# Tuning a nanobody against a DUF4296 protein from Flavobacterium

How do you grip a helical surface where leucine, isoleucine and tyrosine sit among lysines, glutamates and glutamines? Hydrophobic side chains offer something to bury, but covering their polar neighbours strips away water, and the binder has to make up that cost. That is the problem posed by this DUF4296 domain-containing protein from Flavobacterium. All structures and outcomes here are computed, so experiments could tell a different story.

Target sequence: MKTIMSFLFVLVLSISSYAQEKNITPQNKLQADIKNGTVTLYVLSGIVSSATPADKGFLEKYNVKYHDFGCVIPENIDYYREYNLLVLQYLKKKFGTKWEKDVRKNILGSKEWKTKK

Starting nanobody: QVQLVESGGGSVQAGGSLRLSCAASGTTDFILLYGWFRQAPGKEREGVAALYKSTGSTYYADSVKGRFTVSLDNAKNTVYLQMNSLKPEDTALYYCAAMTLNLGDDDDNLFAWYWGQGTQVTVSA

Co-folded model of the target and the binder:
């Protein structure tokens, strides 16, 4: 029973082996981050910080914080984009659409999010 | 509720090619990720390829990288696996899978997975 469930879980993890070279799949990271209260939206703002006064309220309302890579493009930028998009799906499921007005507009994946109908 | 139907399996000689198709129906707008898995006789089921719907980003197992290509026709809700340079060790039952957010309130089970019935691929030497 637990062995069968663990087997299927491992199979799902193995499909993302390239993305897991360092850690875990975006979906498994989100699962762990929700459990630990460490859900994060990743930002690549460049030379000017994109922090806003709304960030504190966003953290208080939704328990989501920001991590800004600044000008340093991470090797696995697509990993963080996928993770962010999963975070947005999670927020939509848990809180509806109210968070969308408060979230920073330049998080990784914002373009992909806006083009989904 | 998502239903997945695979097709395109068959027999081919080593070095040949096959294209698998997986037609998704139901609440397909909620699909976040498509995956291809396979299970050879006497072996554990393993992941082969994945495609994230929102970005189109793809990922591959090392054993198939460079030979297999996953793609999505979003208008038809159909994901494909193009398998080139097939080897006898690629012989397996191939499954299509889709991941959505779980409809329940259980944060411990955030994602729901849906599976097709599988399609057989046999590669002879």
């Amino acid at each position: 029973m637990k062995t069968i469930m663990s087997f299927l879980f491992v199979l799902v993890l193995s499909i993302s082996s390239y993305a897991q070279e360092k850690n875990i799949t975006p979906q498994n990271k989100l699962q762990a981050d929700i459990k630990n209260g460490t859900v994060t939206l990743y930002v690549l703002s460049g030379i000017v910080s994109s922090a806003t006064p709304a960030d504190k309220g966003f953290l208080e309302k939704y328990n989501v914080k920001y991590h800004d890579f600044g000008c340093v493009i991470p090797e696995n930028i697509d990993y963080y984009r996928e993770y962010n998009l999963l975070v947005l799906q999670y927020l939509k499921k848990k809180f509806g659409t109210k968070w969308e007005k408060d979230v920073r507009k330049n998080i990784l994946g914002s373009k992909e999010w806006k083009t989904k109908k | 509720q998502v239903q997945l139907v695979e097709s395109g399996g068959g027999s081919v000689q080593a070095g040949g090619s096959l294209r698998l198709s997986c037609a998704a129906s139901g609440t397909t707008d909620f699909i976040l990720l498509y995956g291809w898995f396979r299970q050879a006789p006497g072996k554990e089921r393993e992941g082969v390829a994945a495609l994230y719907k929102s970005t189109g980003s793809t990922y591959y197992a090392d054993s198939v990288k460079g030979r297999f290509t996953v793609s999505l026709d979003n208008a038809k809700n159909t994901v494909y696996l193009q398998m080139n340079s097939l080897k006898p060790e690629d012989t397996a039952l191939y499954y299509c899978a889709a991941m959505t957010l779980n409809l329940g309130d259980d944060d411990d089970n955030l994602f729901a997975w849906y599976w097709g019935q599988g399609t057989q691929v046999t590669v002879s030497a």

Numbering runs sequentially along each chain, without an antibody scheme. Every swap is in the binder, and each variant is built on and compared with the working design, the best one so far.

## Leu103→Thr and Gly104→Tyr

In CDR3, Leu103 grazes target Lys93, and the Gly104 backbone hydrogen-bonds to it. Predicted affinity is higher with these swaps, and the variant becomes the working design. The pose shifts, Thr103 has no steady partner and Tyr104 keeps the backbone bond, so the contacts leave the gain unexplained.

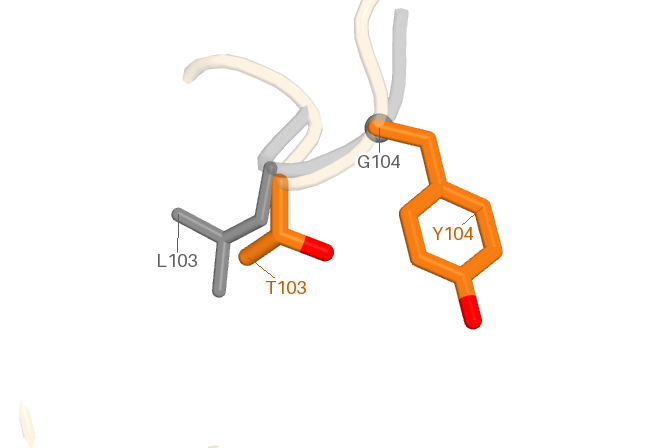
Leu103→Thr and Gly104→Tyr, old side chains gray and new ones orange, with no target residue near enough to be drawn in blue. Here and below, any dashes link polar atoms that lie close in one sampled model; some don't hold up in repeat predictions, and the text doesn't count them.

## Tyr59→Phe and Ala112→Lys

Tyr59 in CDR2 brushes target Asp78 and Tyr79, while Ala112 in CDR3 has no steady contact. The pair is predicted to be harmless but no help, and is left behind. Phe59 packs against those residues and target Glu82, but binder Leu32 loses target Leu86, perhaps cancelling the benefit.

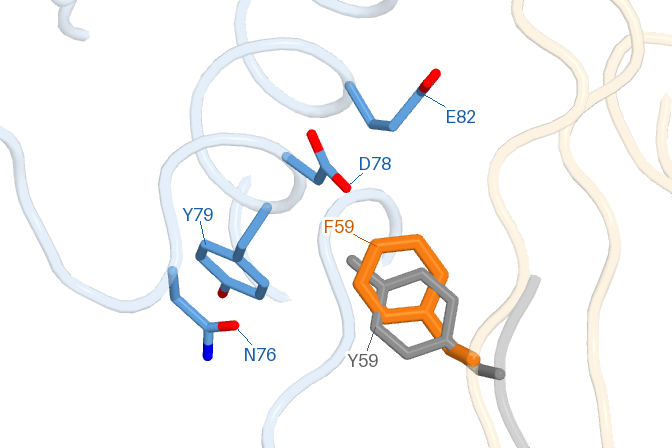
Tyr59→Phe beside target Asp78, Tyr79 and Glu82.

## Tyr59→Phe and Asn102→Glu

The same swap at lightly engaged Tyr59 now accompanies one at CDR3's Asn102, whose backbone bonds to target Lys93. The modelled interaction gets much weaker. No reliable pose emerges to show why.

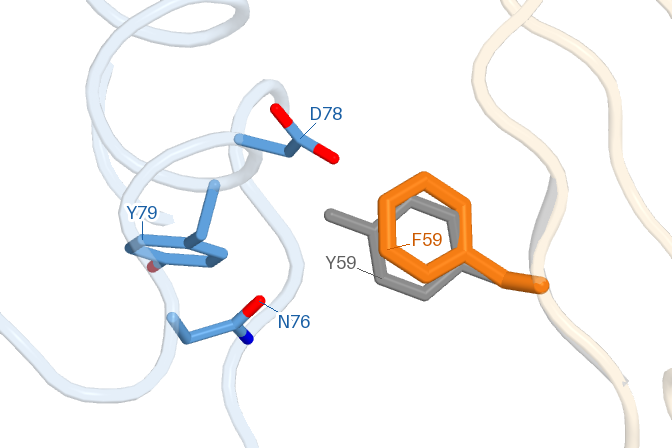
Tyr59→Phe overlaid on the earlier pose, near target Asp78 and Tyr79.

## Ser54→Asp, Tyr59→Asn and Asp107→Met

CDR2's Ser54 rests against target Lys116, and Tyr59 skims target Asp78 and Tyr79. CDR3's Asp107 has a backbone bond to target Gln31, packing with Ile34 and a salt bridge to Lys94. Predicted affinity is far lower. The complex is too uncertain to single out a swap.

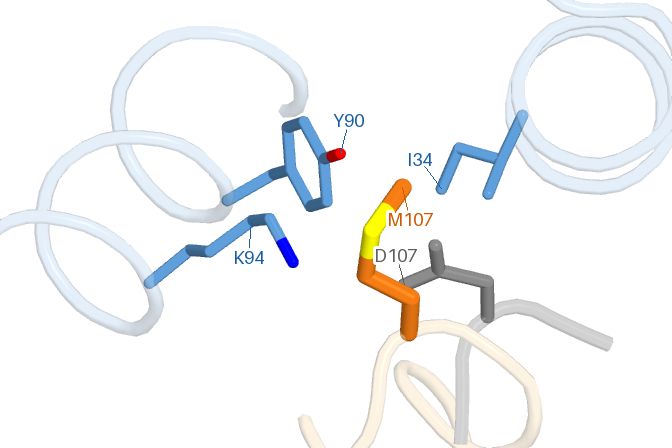
Asp107→Met with target Ile34, Tyr90 and Lys94.

## Ser54→Gly and Tyr59→Phe

Here Ser54 gives up the side chain that meets target Lys116, and Tyr59 loses its hydroxyl near target Asp78 and Tyr79. Predicted affinity is about the same, so the working design stays. Both new residues make only glancing contacts, though binder Thr55 gains a backbone bond to target Glu82.

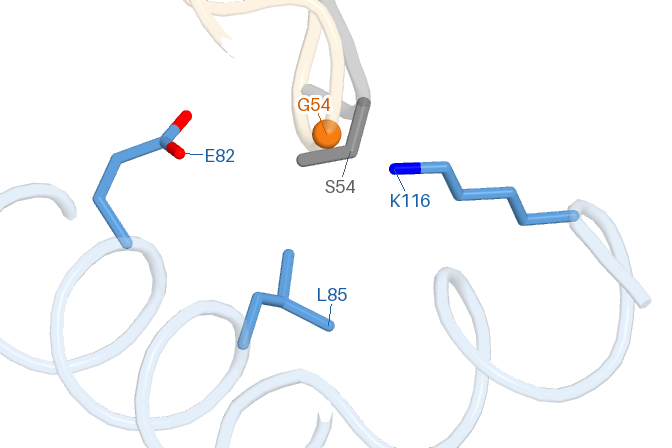
Ser54→Gly near target Glu82, Leu85 and Lys116.

## Ser54→Gly and Asp107→Val

Ser54, next to target Lys116, again becomes glycine, while Asp107 surrenders the charge that pairs with target Lys94. This is predicted to strengthen binding greatly, and both swaps carry forward.

Val107 keeps the backbone bond and packs against target Gln31, Ile34 and Lys35. In the shifted pose, binder Phe30 in CDR1 also reaches target Lys92 and Lys93. Since Gly54 brought no gain in the previous pairing, valine is the likelier contributor, though it is not tested alone. Covering isoleucine and a lysine's hydrocarbon stem may be worth more than the salt bridge.

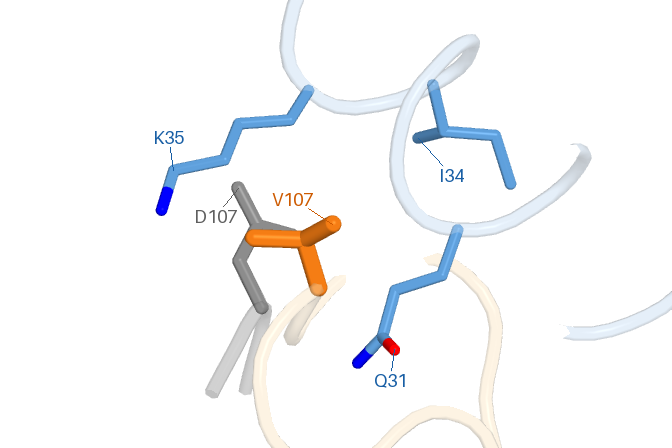
Asp107→Val by target Gln31, Ile34 and Lys35, with the old binder overlaid on the new pose.

## Tyr59→Phe, Asn102→Glu and Ala112→Lys

In the current pose, Tyr59 and Ala112 lack steady partners, and Asn102 only grazes target Lys93. The modelled interaction gets stronger, making this the working design.

The pose moves again, and Phe59 settles against target Ile15, Ser17 and Tyr18, a plausible home for a nonpolar ring. Glu102 still just brushes target Lys93, and Lys112 stays unengaged. These swaps brought no gain in earlier pairs, so their value seems to depend on the surrounding sequence and pose.

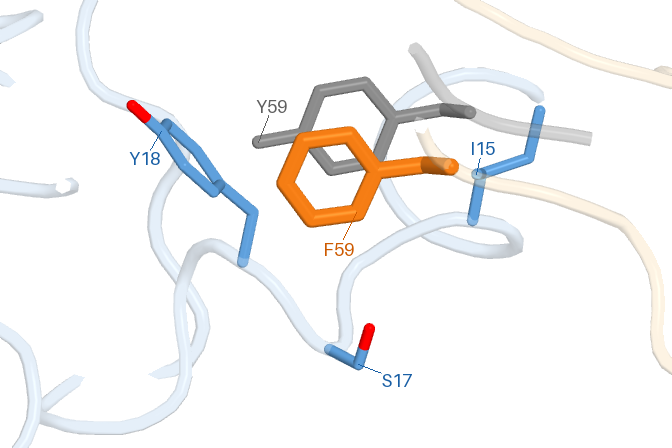
Tyr59→Phe against target Ile15, Ser17 and Tyr18.

## Tyr52→Phe, Leu101→Phe and Tyr104→Leu

CDR2's Tyr52 contacts target Tyr18, Pro26, Gln27 and Glu82, and hydrogen-bonds to Gln27. In CDR3, Leu101 lies against target Gln89, Tyr90 and Lys93, and Tyr104 against target Tyr90, Lys93 and Lys94. The set is predicted to be very harmful.

Phe101 and Leu104 keep those partners, but Phe52 loses target Tyr18 and Gln27, and binder Phe30 comes off the target. The missing hydroxyl and a bulkier residue at 101 could each disturb the fit.

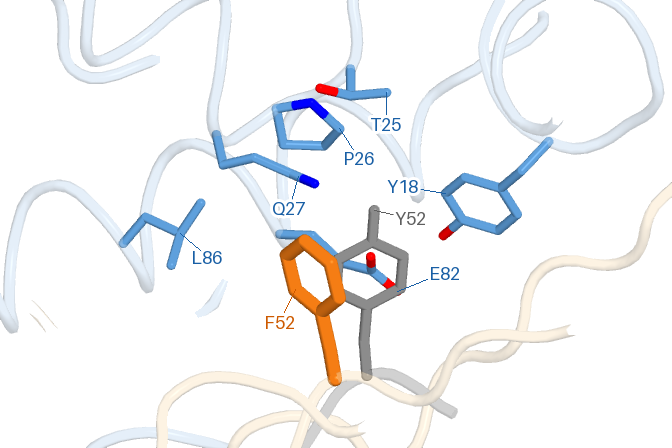
Tyr52→Phe among target Tyr18, Pro26, Gln27, Glu82 and Leu86.

## Phe30→Tyr and Phe111→His

Phe30 covers target Gln89, Lys92 and Lys93, while CDR3's Phe111 covers target Gln27 and Gln31. Predicted affinity is much lower, with no dependable pose. Both rings become more polar and may be costlier to bury.

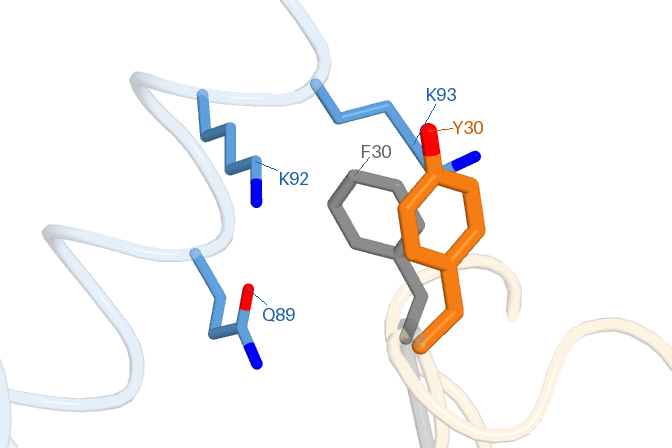
Phe30→Tyr overlaid on the earlier pose, by target Gln89, Lys92 and Lys93.

## Ser57→Gly, Leu101→Asn and Phe111→Leu

CDR2's Ser57 skims target Tyr18, Leu101 sits against target Gln89, Tyr90 and Lys93, and Phe111 against target Gln27 and Gln31. These swaps are predicted to weaken binding sharply. Lost hydrophobic surface is a reasonable guess, but there is no trustworthy pose to check it against.

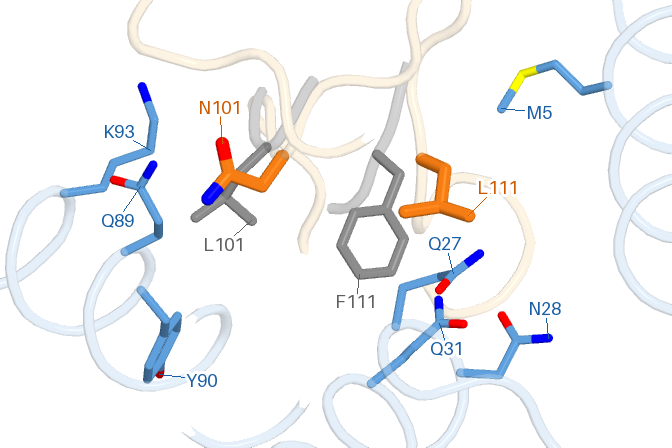
Leu101→Asn and Phe111→Leu overlaid on the earlier pose, near target Gln27, Gln31, Tyr90 and Lys93.

## Phe59→Tyr, Tyr104→Gly and Val107→Asp

These reversions remove Phe59 from the target's Ile15 and Tyr18 patch, Tyr104 from target Tyr90, Lys93 and Lys94, and Val107 from target Ile34 and Lys35. The modelled interaction gets far weaker.

Tyr59 merely brushes target Tyr79, Gly104 offers only a backbone bond, and Asp107 touches target Ile34 without a salt bridge. Binder Phe30 disengages too, so the loss probably reflects poorer packing across the loops.

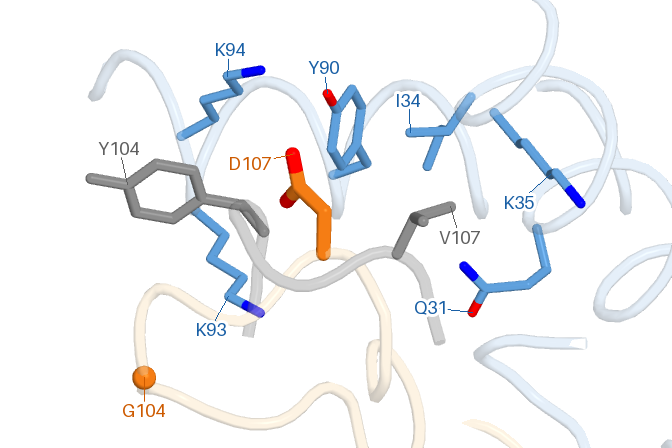
Val107→Asp and Tyr104→Gly with target Ile34, Lys35, Tyr90, Lys93 and Lys94.

## Asp29→Pro, Thr103→Glu and Val107→Leu

The backbone of CDR1's Asp29 bonds to target Gln89, Thr103 grazes target Lys93, and Val107 packs on target Ile34 and Lys35. Predicted affinity is far lower.

Leu107 preserves valine's contacts, whereas Pro29 and Glu103 find no steady partners and binder Phe30 lets go. Proline lacks a backbone NH and restricts loop shape, so it may displace the neighbouring ring.

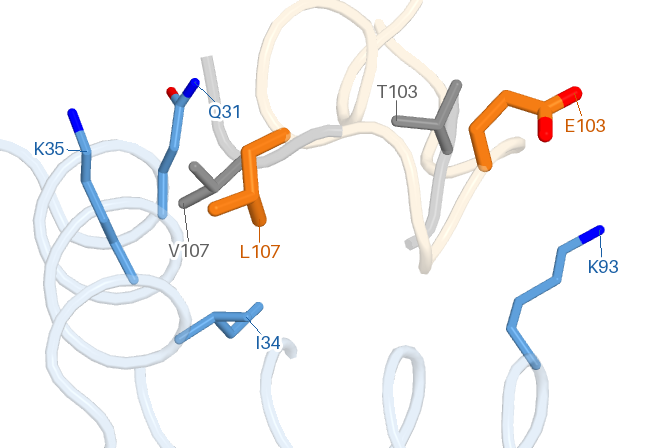
Val107→Leu and Thr103→Glu near target Gln31, Ile34, Lys35 and Lys93.

## Phe30→Lys and Leu101→Lys

Both original residues pack against target Gln89 and Lys93. Replacing them is predicted to be very harmful, and the model finds no convincing pose. Positive charges beside the target's lysines would plausibly add repulsion to the loss of packing.

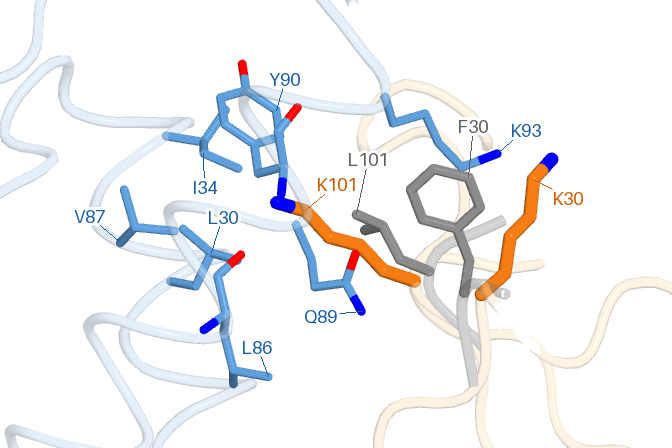
Leu101→Lys and Phe30→Lys overlaid on the earlier pose, near target Gln89, Tyr90 and Lys93.

## Thr103→Asp and Val107→Ser

Thr103 lightly touches target Lys93, while Val107 covers target Ile34 and Lys35. The modelled interaction gets much weaker. Ser107 retains target Lys35 and the backbone bond to Gln31 but loses Ile34, probably because it is too small and polar. Asp103 gains no lysine partner, and binder Phe30 loses target Gln89.

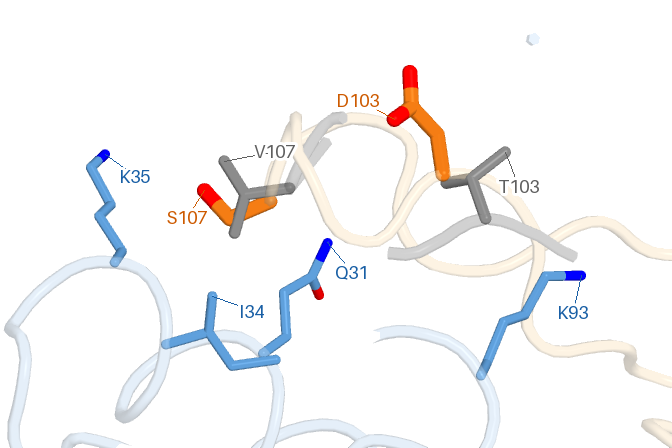
Val107→Ser and Thr103→Asp near target Gln31, Ile34, Lys35 and Lys93.

## Tyr52→Met and Ser57→Asp

Tyr52 spans target Tyr18, Pro26, Gln27 and Glu82, with Ser57 at the edge of target Tyr18. The pair is predicted to weaken binding. Met52 keeps only target Glu82, and Asp57 has no steady contact. As with phenylalanine, the hydrogen bond to target Gln27 disappears, suggesting that tyrosine's hydroxyl matters here.

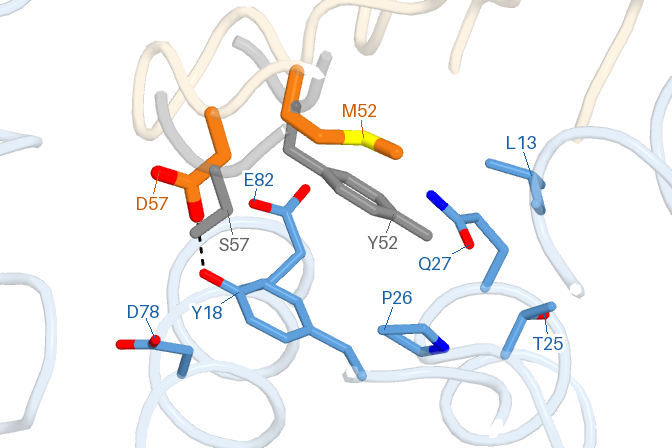
Tyr52→Met and Ser57→Asp near target Tyr18, Pro26, Gln27 and Glu82.

## Asp29→Ser, Tyr104→Gly and Val107→Asp

Asp29 bonds through its backbone to target Gln89, Tyr104 lies along target Tyr90, Lys93 and Lys94, and Val107 meets target Ile34 and Lys35. Predicted affinity is much lower.

Asp107 regains its salt bridge to target Lys94, but Ser29 loses the backbone bond, Gly104 loses the packing and binder Phe30 detaches. The ion pair apparently cannot cover those losses.

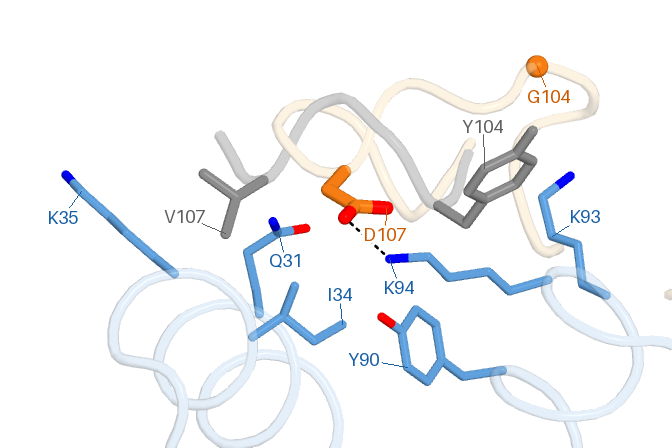
Val107→Asp and Tyr104→Gly beside target Gln31, Ile34, Lys35, Tyr90 and Lys94.

## Phe59→Tyr and Tyr104→Leu

Phe59 rests on target Ile15, Ser17 and Tyr18, and Tyr104 on target Tyr90, Lys93 and Lys94. Together the swaps are predicted to be harmful. Leu104 keeps the same partners, but Tyr59 has none in the shifted pose. The added hydroxyl may suit that patch poorly, although leucine could also fit less snugly than the ring it replaces.

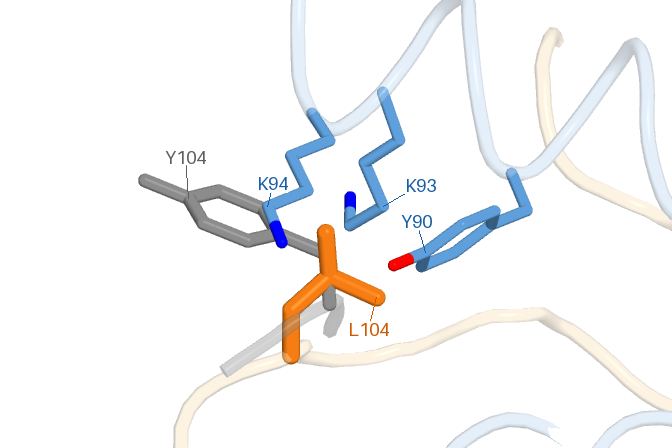
Tyr104→Leu against target Tyr90, Lys93 and Lys94.

## What this target wants from a binder

The best design carries Ser54→Gly, Tyr59→Phe, Asn102→Glu, Leu103→Thr, Gly104→Tyr, Asp107→Val and Ala112→Lys. Its modelled interface is confident, and its predicted affinity is far higher than the starting nanobody's.

Best sequence: QVQLVESGGGSVQAGGSLRLSCAASGTTDFILLYGWFRQAPGKEREGVAALYKGTGSTFYADSVKGRFTVSLDNAKNTVYLQMNSLKPEDTALYYCAAMTLETYDDVDNLFKWYWGQGTQVTVSA

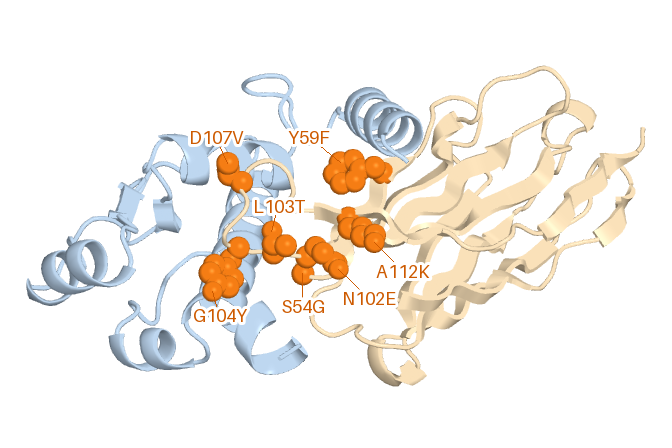
The whole complex, target pale blue and binder pale orange, with side chains that differ from the start as orange spheres.

The predictions favor hydrophobic and aromatic cover for the target helix from Gln89 to Lys94, supplied by binder Phe30, Leu101 and Tyr104. On the target's Gln27 to Lys35 stretch, they favor a compact nonpolar residue such as valine at binder position 107 and phenylalanine at 111.

In CDR2, they favor Tyr52, with its hydrogen bond to target Gln27, and Phe59 once the pose brings it to target Ile15 and Tyr18. Binder Thr55 hydrogen-bonds to target Glu82, and binder Phe37, Trp113 and Trp115 pack on target Leu8, though no variant tests these positions.

Because the swaps come in groups, each preference is an inference. The predictions argue against polar or charged replacements at binder positions 30, 101, 107 and 111, and against changes that pull Phe30 off the target. Above all, they give little reason to trade packing for an acidic side chain just because a target lysine is nearby.